# Reading a minibinder's interface with an HxlR-type protein

The surface this binder covered was mostly helical: a patch of leucine, phenylalanine and alanine side chains, bordered by a lysine and acidic residues. It belonged to an HTH HxlR-type domain-containing protein from Actinomycetes.

Target sequence: MPQTGEKPHQSMLSVPADCATRAVLGHVTNKWGTLILLALWGGTLRWNELRRALDGVSEKMLSQCLQSLISDGFILREQKPTMPPHVEYSLTKVGREITELLVPLFERIAFHTGELTELTPPTENSPSPHHTND

Starting binder, 85 residues: NSPKEKKKIISAKLSKAKSDIDKLLDKVIKAGSTTIETFYKAAIILYDAAKAKFEAGNDDDLDLILSILDNAFFYLQITKIKLAQ

The predicted pose of the binder on its target:
């Protein structure tokens, strides 16, 4: 939604909430934050399933990013009353809504990467790019 | 990290990215998904750009090469996740 500037933005009244909003943006667009959300799009995952879906993530990084997204209200953490108990992670309704917006955003950015390559010729020493352009 | 250490890291990342690209090709083709293909192709483009810059041998580019490879791996990760779903 474009802002016309006809009245003051809520920045003064929502500075603490606006600071939290800026932090939330960082959590969602962080490399691992984005990948966590995308992995949970396919359904509920346990810790080890999520870690395996995110090749190369450290346990410390995964825990930090998960905690941020849980605190933001995008991920639901549930300890199931099985024997032994286990923990499951899933997207909340808002988490699914946010994730749905990320896919087309990053797809369009990824597509643009190919357009930039067509504007910049490769060097003679480079192998031909692997692309589907016929 | 020193330039020598950065070059060693970049070489390992290029080998890993190439391995991932090669392993995913058949799955990407079989999926028939324009979305998955778009992410996969972006990863290849970035891998090729990183490789070309590394082969050019300018040490001033080492941090840029690492950044390009990070982006290539980001798209490879999305490709893998989407293929599993």
């Amino acid at each position: 939604m474009p802002q016309t500037g006809e009245k003051p933005h809520q920045s003064m009244l929502s500075v603490p909430a606006d600071c939290a909003t800026r932090a939330v943006l960082g959590h969602v667009t962080n490399k691992w934050g984005t990948l966590i959300l995308l992995a949970l799009w396919g359904g509920t995952l346990r810790w080890n399933e999520l870690r395996r879906a995110l090749d190369g993530v450290s346990e410390k990084m995964l825990s930090q990013c998960l905690q941020s997204l849980i605190s933001d209200g995008f991920i639901l953490r549930e300890q199931k009353p099985t024997m032994p108990p286990h923990v499951e992670y899933s997207l909340t309704k808002v988490g699914r809504e946010i994730t749905e917006l990320l896919v087309p955003l990053f797809e369009r950015i990824a597509f643009h990467t190919g357009e930039l390559t067509e504007l910049t010729p490769p060097t003679e020493n480079s192998p031909s790019p692997h692309h589907t352009n016929d | 990290n020193s330039p020598k250490e950065k070059k060693k890291i970049i070489s390992a990342k290029l080998s890993k990215a190439k391995s991932d690209i090669d392993k995913l090709l058949d799955k990407v083709i079989k999926a028939g998904s324009t979305t998955i293909e778009t992410f996969y192709k972006a990863a290849i483009i970035l891998y090729d750009a990183a490789k070309a810059k590394f082969e050019a041998g300018n040490d001033d580019d080492l941090d840029l090469i690492l950044s390009i490879l990070d982006n290539a791996f980001f798209y490879l990760q999305i490709t893998k996740i989407k293929l599993a779903q």

In the starting model, the binder's second helix lay along target residues Phe106 to Thr113. Its third helix covered target Lys31 to Ala39 and reached Asp55 in a loop. All structures and outcomes here came from comparing computed complexes, and nothing was measured. Each design was made from the best one so far, called the baseline, and ranked against it.

## Design 1: Lys41Asn

Lys41Asn ranked about the same as the starting binder, which remained the baseline. Neither side chain made steady contact with the target from this spot on the second helix, so the positive charge seemed dispensable.

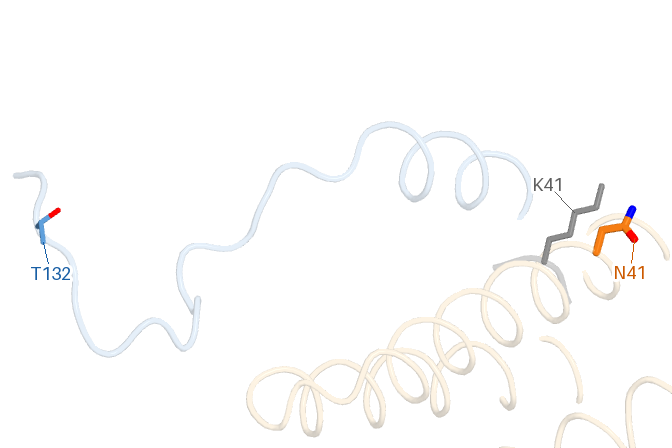
Lys41Asn near target Thr132, with the old side chain gray, the new one orange and target residues blue, as in all the close-ups. In every panel, a dashed line is a polar contact in that particular model; the discussion ignores those that don't recur across predictions.

## Design 2: Tyr75Asp, Thr79Val and Gln85Asn

Together, Tyr75Asp, Thr79Val and Gln85Asn ranked far worse, and no reliable binding arrangement emerged. Binder Tyr75 had rested on target Ala110, while Thr79 had no steady partner. The terminal Gln85 had hydrogen-bonded to the backbone of target Leu38 and Ala39 and touched Gly42. A charge in place of the ring or a shorter terminal amide could each have hurt, but their effects were not separable.

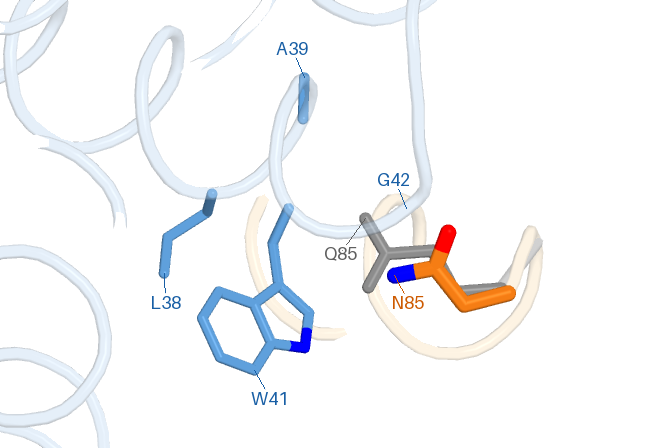
Gln85Asn beside target Leu38, Ala39, Trp41 and Gly42, with the variant laid onto the earlier pose.

## Design 3: Phe39Ile

Phe39Ile ranked far worse than the baseline. From the second helix, the binder's phenylalanine had covered target Phe106, Glu107 and Ala110. With isoleucine the binder could not be placed confidently, suggesting that a compact, branched hydrophobe was a poor substitute for a broad ring.

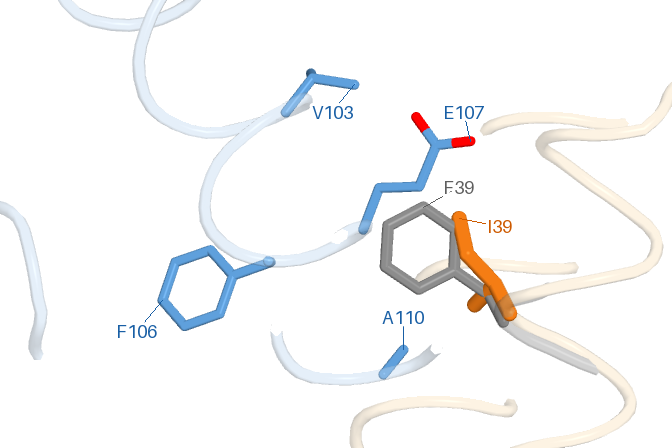
Phe39Ile overlaid on the earlier pose, with target Val103, Phe106, Glu107 and Ala110.

## Design 4: Phe74Thr

With Phe74Thr, the design ranked far worse. This ring on the third helix had spanned target Lys31, Thr34, Leu35 and Phe106, linking both parts of the site. Threonine only grazed Lys31 and Leu35, probably leaving much of that surface unfilled.

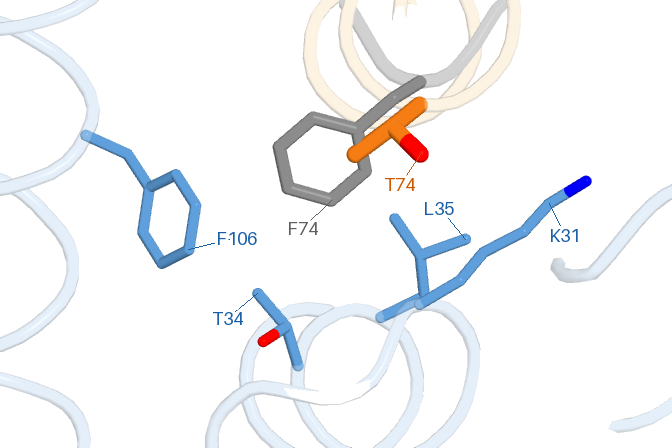
Phe74Thr among target Lys31, Thr34, Leu35 and Phe106.

## Design 5: Tyr75Met, Ile78Val and Gln85Met

The combination of Tyr75Met, Ile78Val and Gln85Met ranked far worse, with no dependable pose. It removed the ring against target Ala110, shortened the side chain on target Leu38 and eliminated the amide suited to hydrogen bonding with the target backbone. Any of these could have contributed.

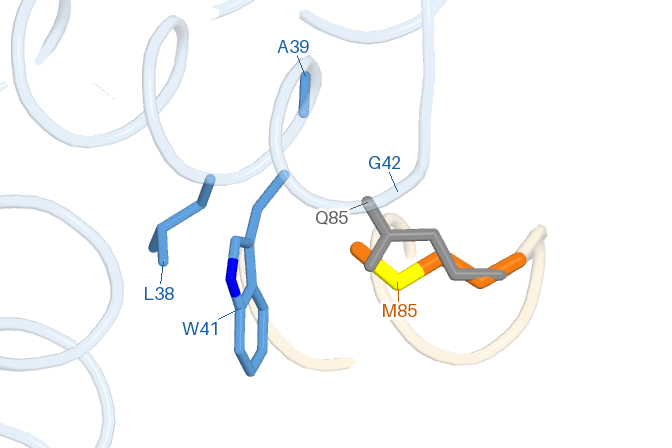
Gln85Met beside target Leu38, Ala39, Trp41 and Gly42.

## Design 6: Asp70Trp, Phe74Val and Gln85Asn

Asp70Trp, Phe74Val and Gln85Asn also ranked far worse as a set, leaving the binder's placement uncertain. Tryptophan could not replace the salt bridge from binder Asp70 to target Lys31, and the other substitutions shortened contacting side chains. Given design 4, losing the Phe74 ring was a plausible cause, though it was not isolated here.

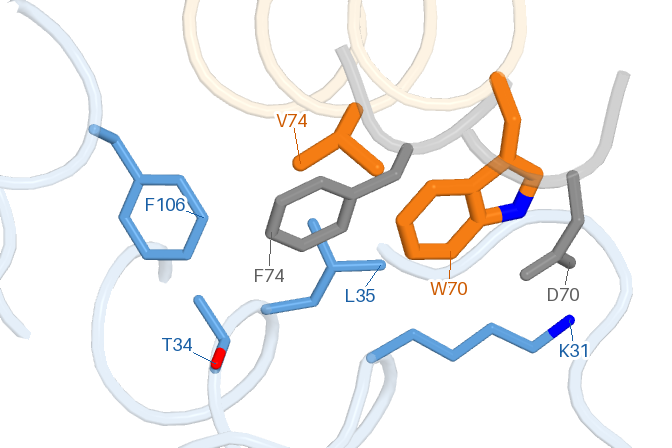
Phe74Val and Asp70Trp with target Lys31, Thr34, Leu35 and Phe106.

## Design 7: Thr38Asn

On its own, Thr38Asn ranked far worse. The binder's threonine had nestled against target Glu107, Ala110 and Phe111, whereas the variant had no convincing docked position. Asparagine is more polar and lacks threonine's methyl group, which may have made it a poor fit for this largely nonpolar spot.

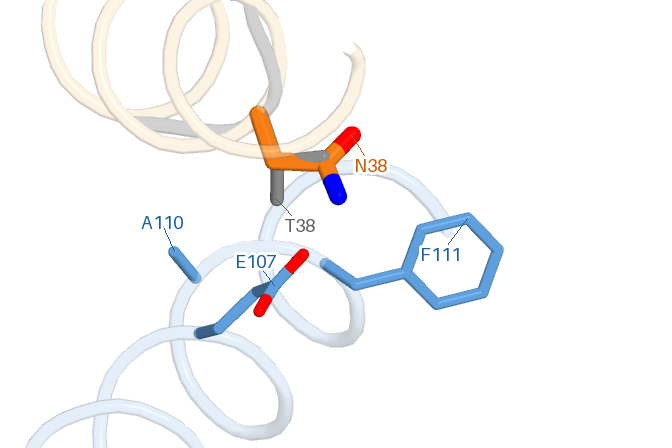
Thr38Asn laid onto the earlier pose, beside target Glu107, Ala110 and Phe111.

## Design 8: Ala42Val, Ile44Val and Asp48Lys

The design carrying Ala42Val, Ile44Val and Asp48Lys ranked far worse. Binder Val42 kept alanine's contact with target Ala110 and added Thr113, while positions 44 and 48 had no steady target partners before or after. The contacts alone did not explain the drop. Crowding at 42, valine's low helix propensity and the charge reversal were all possibilities.

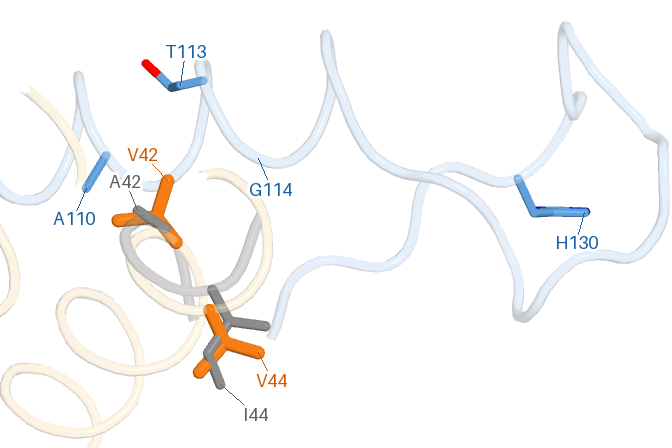
Ala42Val and Ile44Val with target Ala110, Thr113, Gly114 and His130.

## Design 9: Tyr75Pro

Tyr75Pro ranked far worse. The binder adopted a different pose, with proline against target Phe106 where tyrosine had met Ala110. Besides removing the phenolic side chain, proline lacks a backbone NH and may have distorted the third helix.

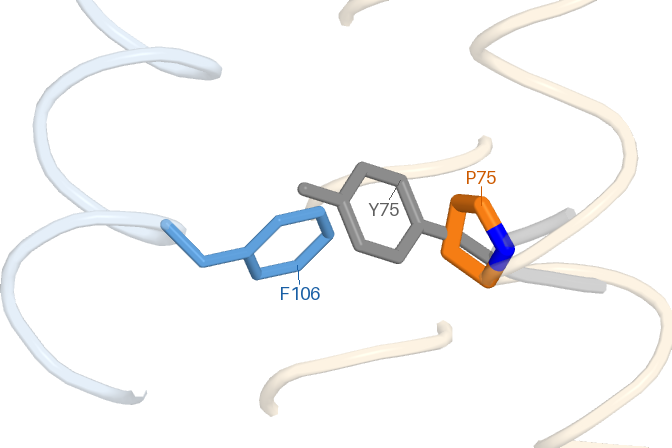
Tyr75Pro by target Phe106, with the old binder laid onto the new pose.

## Design 10: Ile45Thr

Ile45Thr ranked better and became the new baseline. On the second helix, isoleucine had pressed against target Thr113, whereas threonine only brushed Thr113, Gly114 and Thr117. A smaller, more polar side chain may have suited this threonine-lined edge, although no new hydrogen bond appeared to account for the gain.

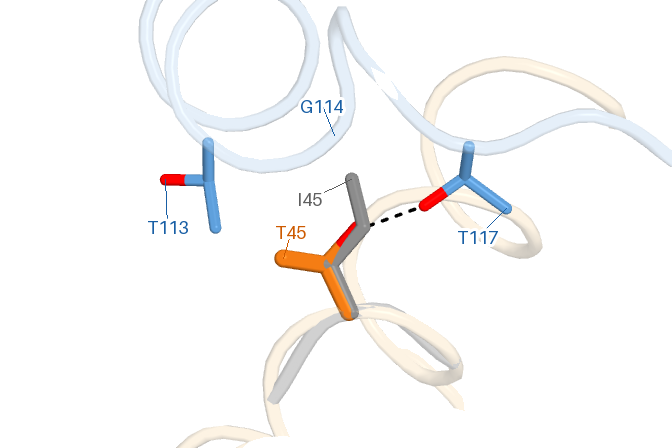
Ile45Thr near target Thr113, Gly114 and Thr117, with the old binder superposed on the new pose.

## Design 11: Thr35Arg

Added to the Thr45 baseline, Thr35Arg ranked worse. Binder Thr35 had packed against target Glu107 and hydrogen-bonded to it. Arginine formed a salt bridge with that glutamate and reached Val103, but the pose shifted. The longer side chain may have gained its charge pair at the expense of the surrounding fit.

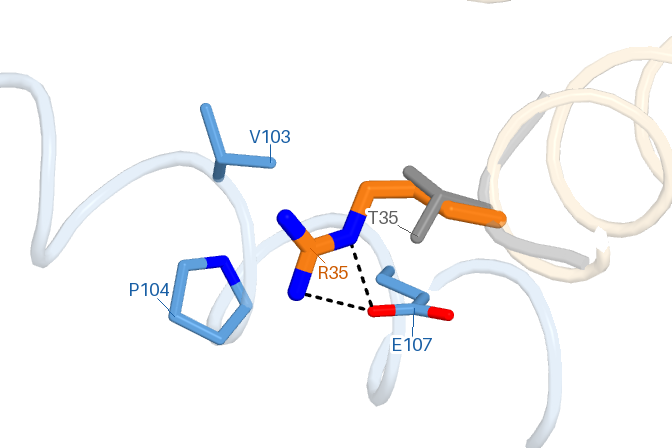
Thr35Arg with target Val103, Pro104 and Glu107, the old binder aligned to the new pose.

## Design 12: Phe74Ile

Phe74Ile came out ranking far worse. Isoleucine retained target Lys31 but lost Thr34, Leu35 and Phe106. Alongside the threonine result, this suggested that hydrophobicity was not enough and that the position needed the ring's reach.

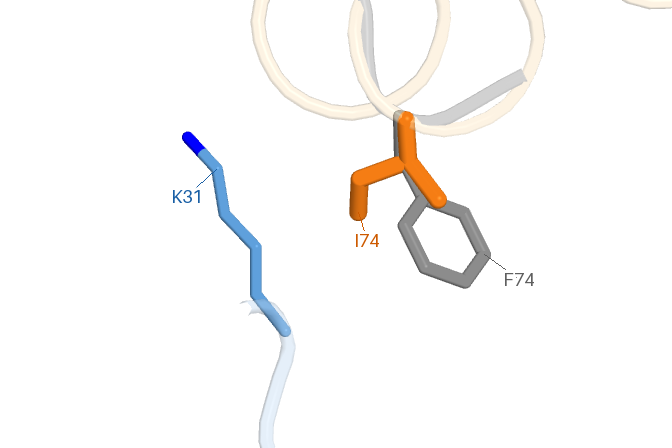
Phe74Ile beside target Lys31, with the old binder placed on the new pose.

## Design 13: Phe39Leu

The Phe39Leu design ranked far worse. Leucine still met target Phe106 and Glu107 but missed Ala110. Elsewhere, binder Ile78 picked up target Phe106 and binder Leu46 lost Thr113, so the smaller side chain appeared to disturb packing beyond its own position.

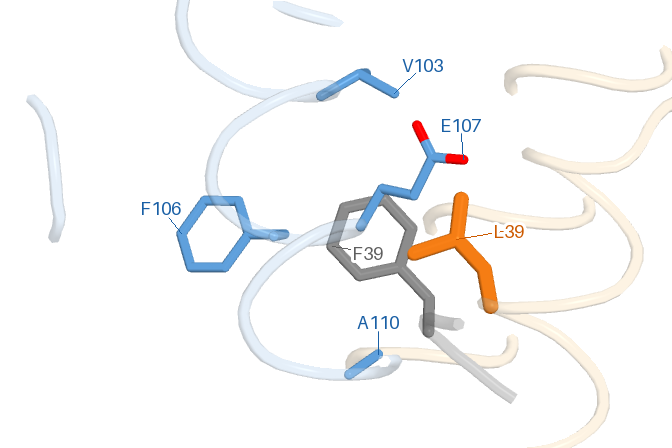
Phe39Leu among target Val103, Phe106, Glu107 and Ala110.

## Design 14: Tyr75Phe

Tyr75Phe ranked far worse, and its pose could not be trusted. Only a hydroxyl was removed, and tyrosine's sole steady contact had been packing on target Ala110, which did not explain so large an effect. Every replacement tried here lacked the phenol group, hinting that the whole side chain mattered.

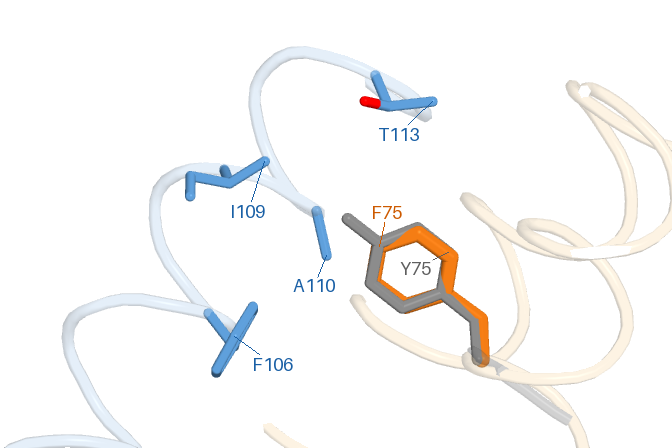
Tyr75Phe overlaid on the earlier pose, with target Phe106, Ile109, Ala110 and Thr113.

## Design 15: Lys16Tyr, Lys41Arg and Ile44Val

With Lys16Tyr, Lys41Arg and Ile44Val, the binder ranked worse. Its first helix lost the salt bridge from Lys16 to target Asp55, none of the new side chains found a steady partner, and the pose moved. The missing charge pair was a reasonable suspect, but the other substitutions could not be excluded.

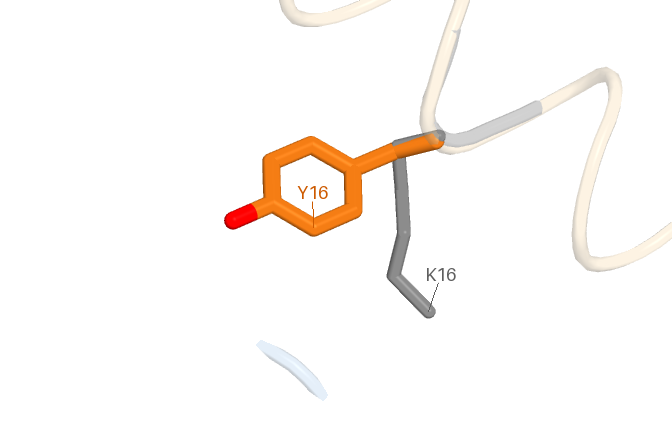
Lys16Tyr with the old binder laid onto the new pose and no target residue near enough to draw.

## Design 16: Asp26Glu

Asp26Glu left the ranking essentially unchanged and was not kept. This first-helix position had no steady target contact with either residue, and the substitution preserved its charge.

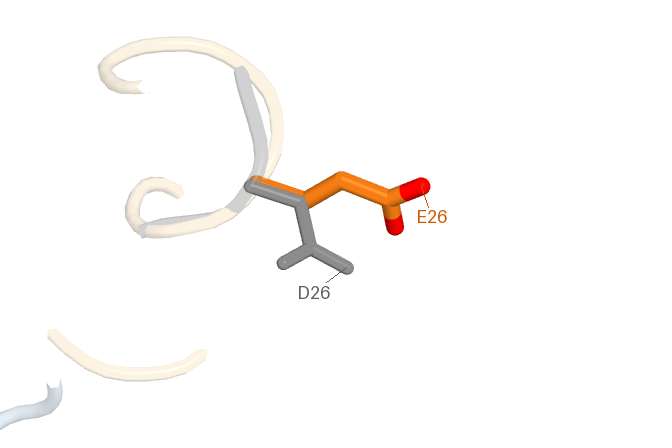
Asp26Glu with the old binder on the new pose and no target residue within drawing range.

## Design 17: Phe39Val

Phe39Val ranked far worse. Valine lost target Phe106 and Glu107 and scarcely reached Ala110. With isoleucine and leucine also faring badly, the likeliest reading was that this position needed a large, flat side chain.

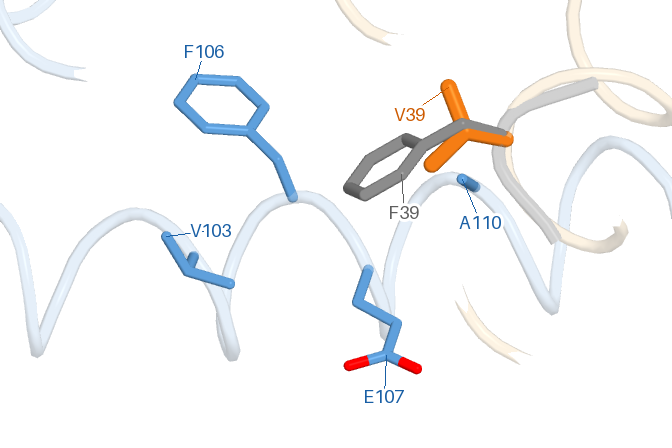
Phe39Val with target Val103, Phe106, Glu107 and Ala110.

## Design 18: Lys41Asn, Phe73Asp and Lys82Phe

Combining Lys41Asn, Phe73Asp and Lys82Phe ranked better, and all three were kept. None of the original residues had steadily contacted the target. On the third helix, Asp73 now joined Asp70 in pairing with target Lys31, and Phe82 settled against target Leu38, Trp41 and Val103, a hydrophobic patch well suited to a ring. Binder Asn41 remained without a partner and had been neutral in design 1. The gain therefore probably came from position 73, position 82 or both.

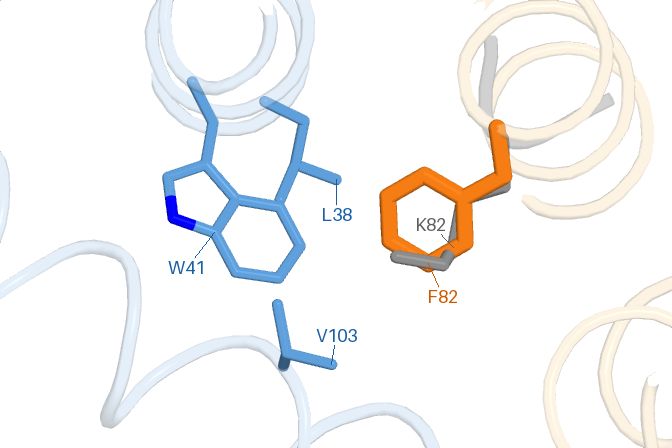
Lys82Phe against target Leu38, Trp41 and Val103.

## The resulting binder

Design 18 was the best overall, carrying Lys41Asn, Ile45Thr, Phe73Asp and Lys82Phe. It ranked far better than the start and had a confidently predicted interface, in which binder Thr45 rested on target Thr117.

Final sequence: NSPKEKKKIISAKLSKAKSDIDKLLDKVIKAGSTTIETFYNAAITLYDAAKAKFEAGNDDDLDLILSILDNADFYLQITKIFLAQ

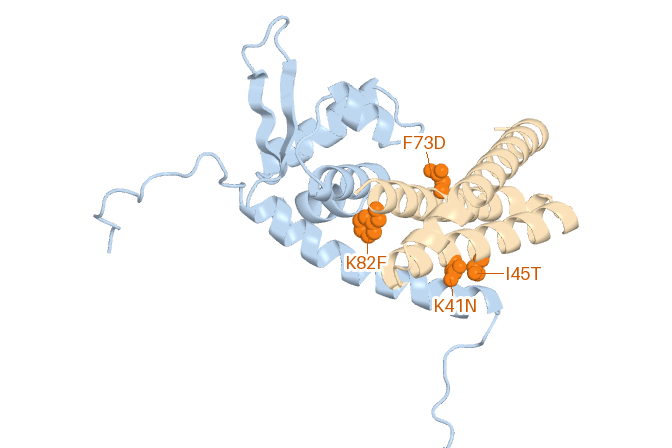
The final complex, with the target pale blue, the binder pale orange and side chains that differ from the start as orange spheres.

## What this target wants from a binder

The predictions favored an aromatic core: binder Phe39 over target Phe106, Glu107 and Ala110, Phe74 stretching from target Lys31 to Phe106, and specifically tyrosine at 75. Beside it, they preferred threonine at binder positions 35, 38 and 45.

The best model also extended its hydrophobic cover with binder Phe82, next to Ile78 and Ile81. Its rim matched the target's charges, with binder Asp70 and Asp73 facing target Lys31, and binder Lys16 and Lys80 facing target Asp55, while binder Gln77 and Gln85 hydrogen-bonded to the target backbone. None of these residues was tested alone, so the support for each was less direct.

The computed rankings argued against shrinking the core rings, removing the Tyr75 hydroxyl, or placing asparagine at 38 or arginine at 35. An added contact did not guarantee a predicted gain, and the improved designs both left the aromatic core intact.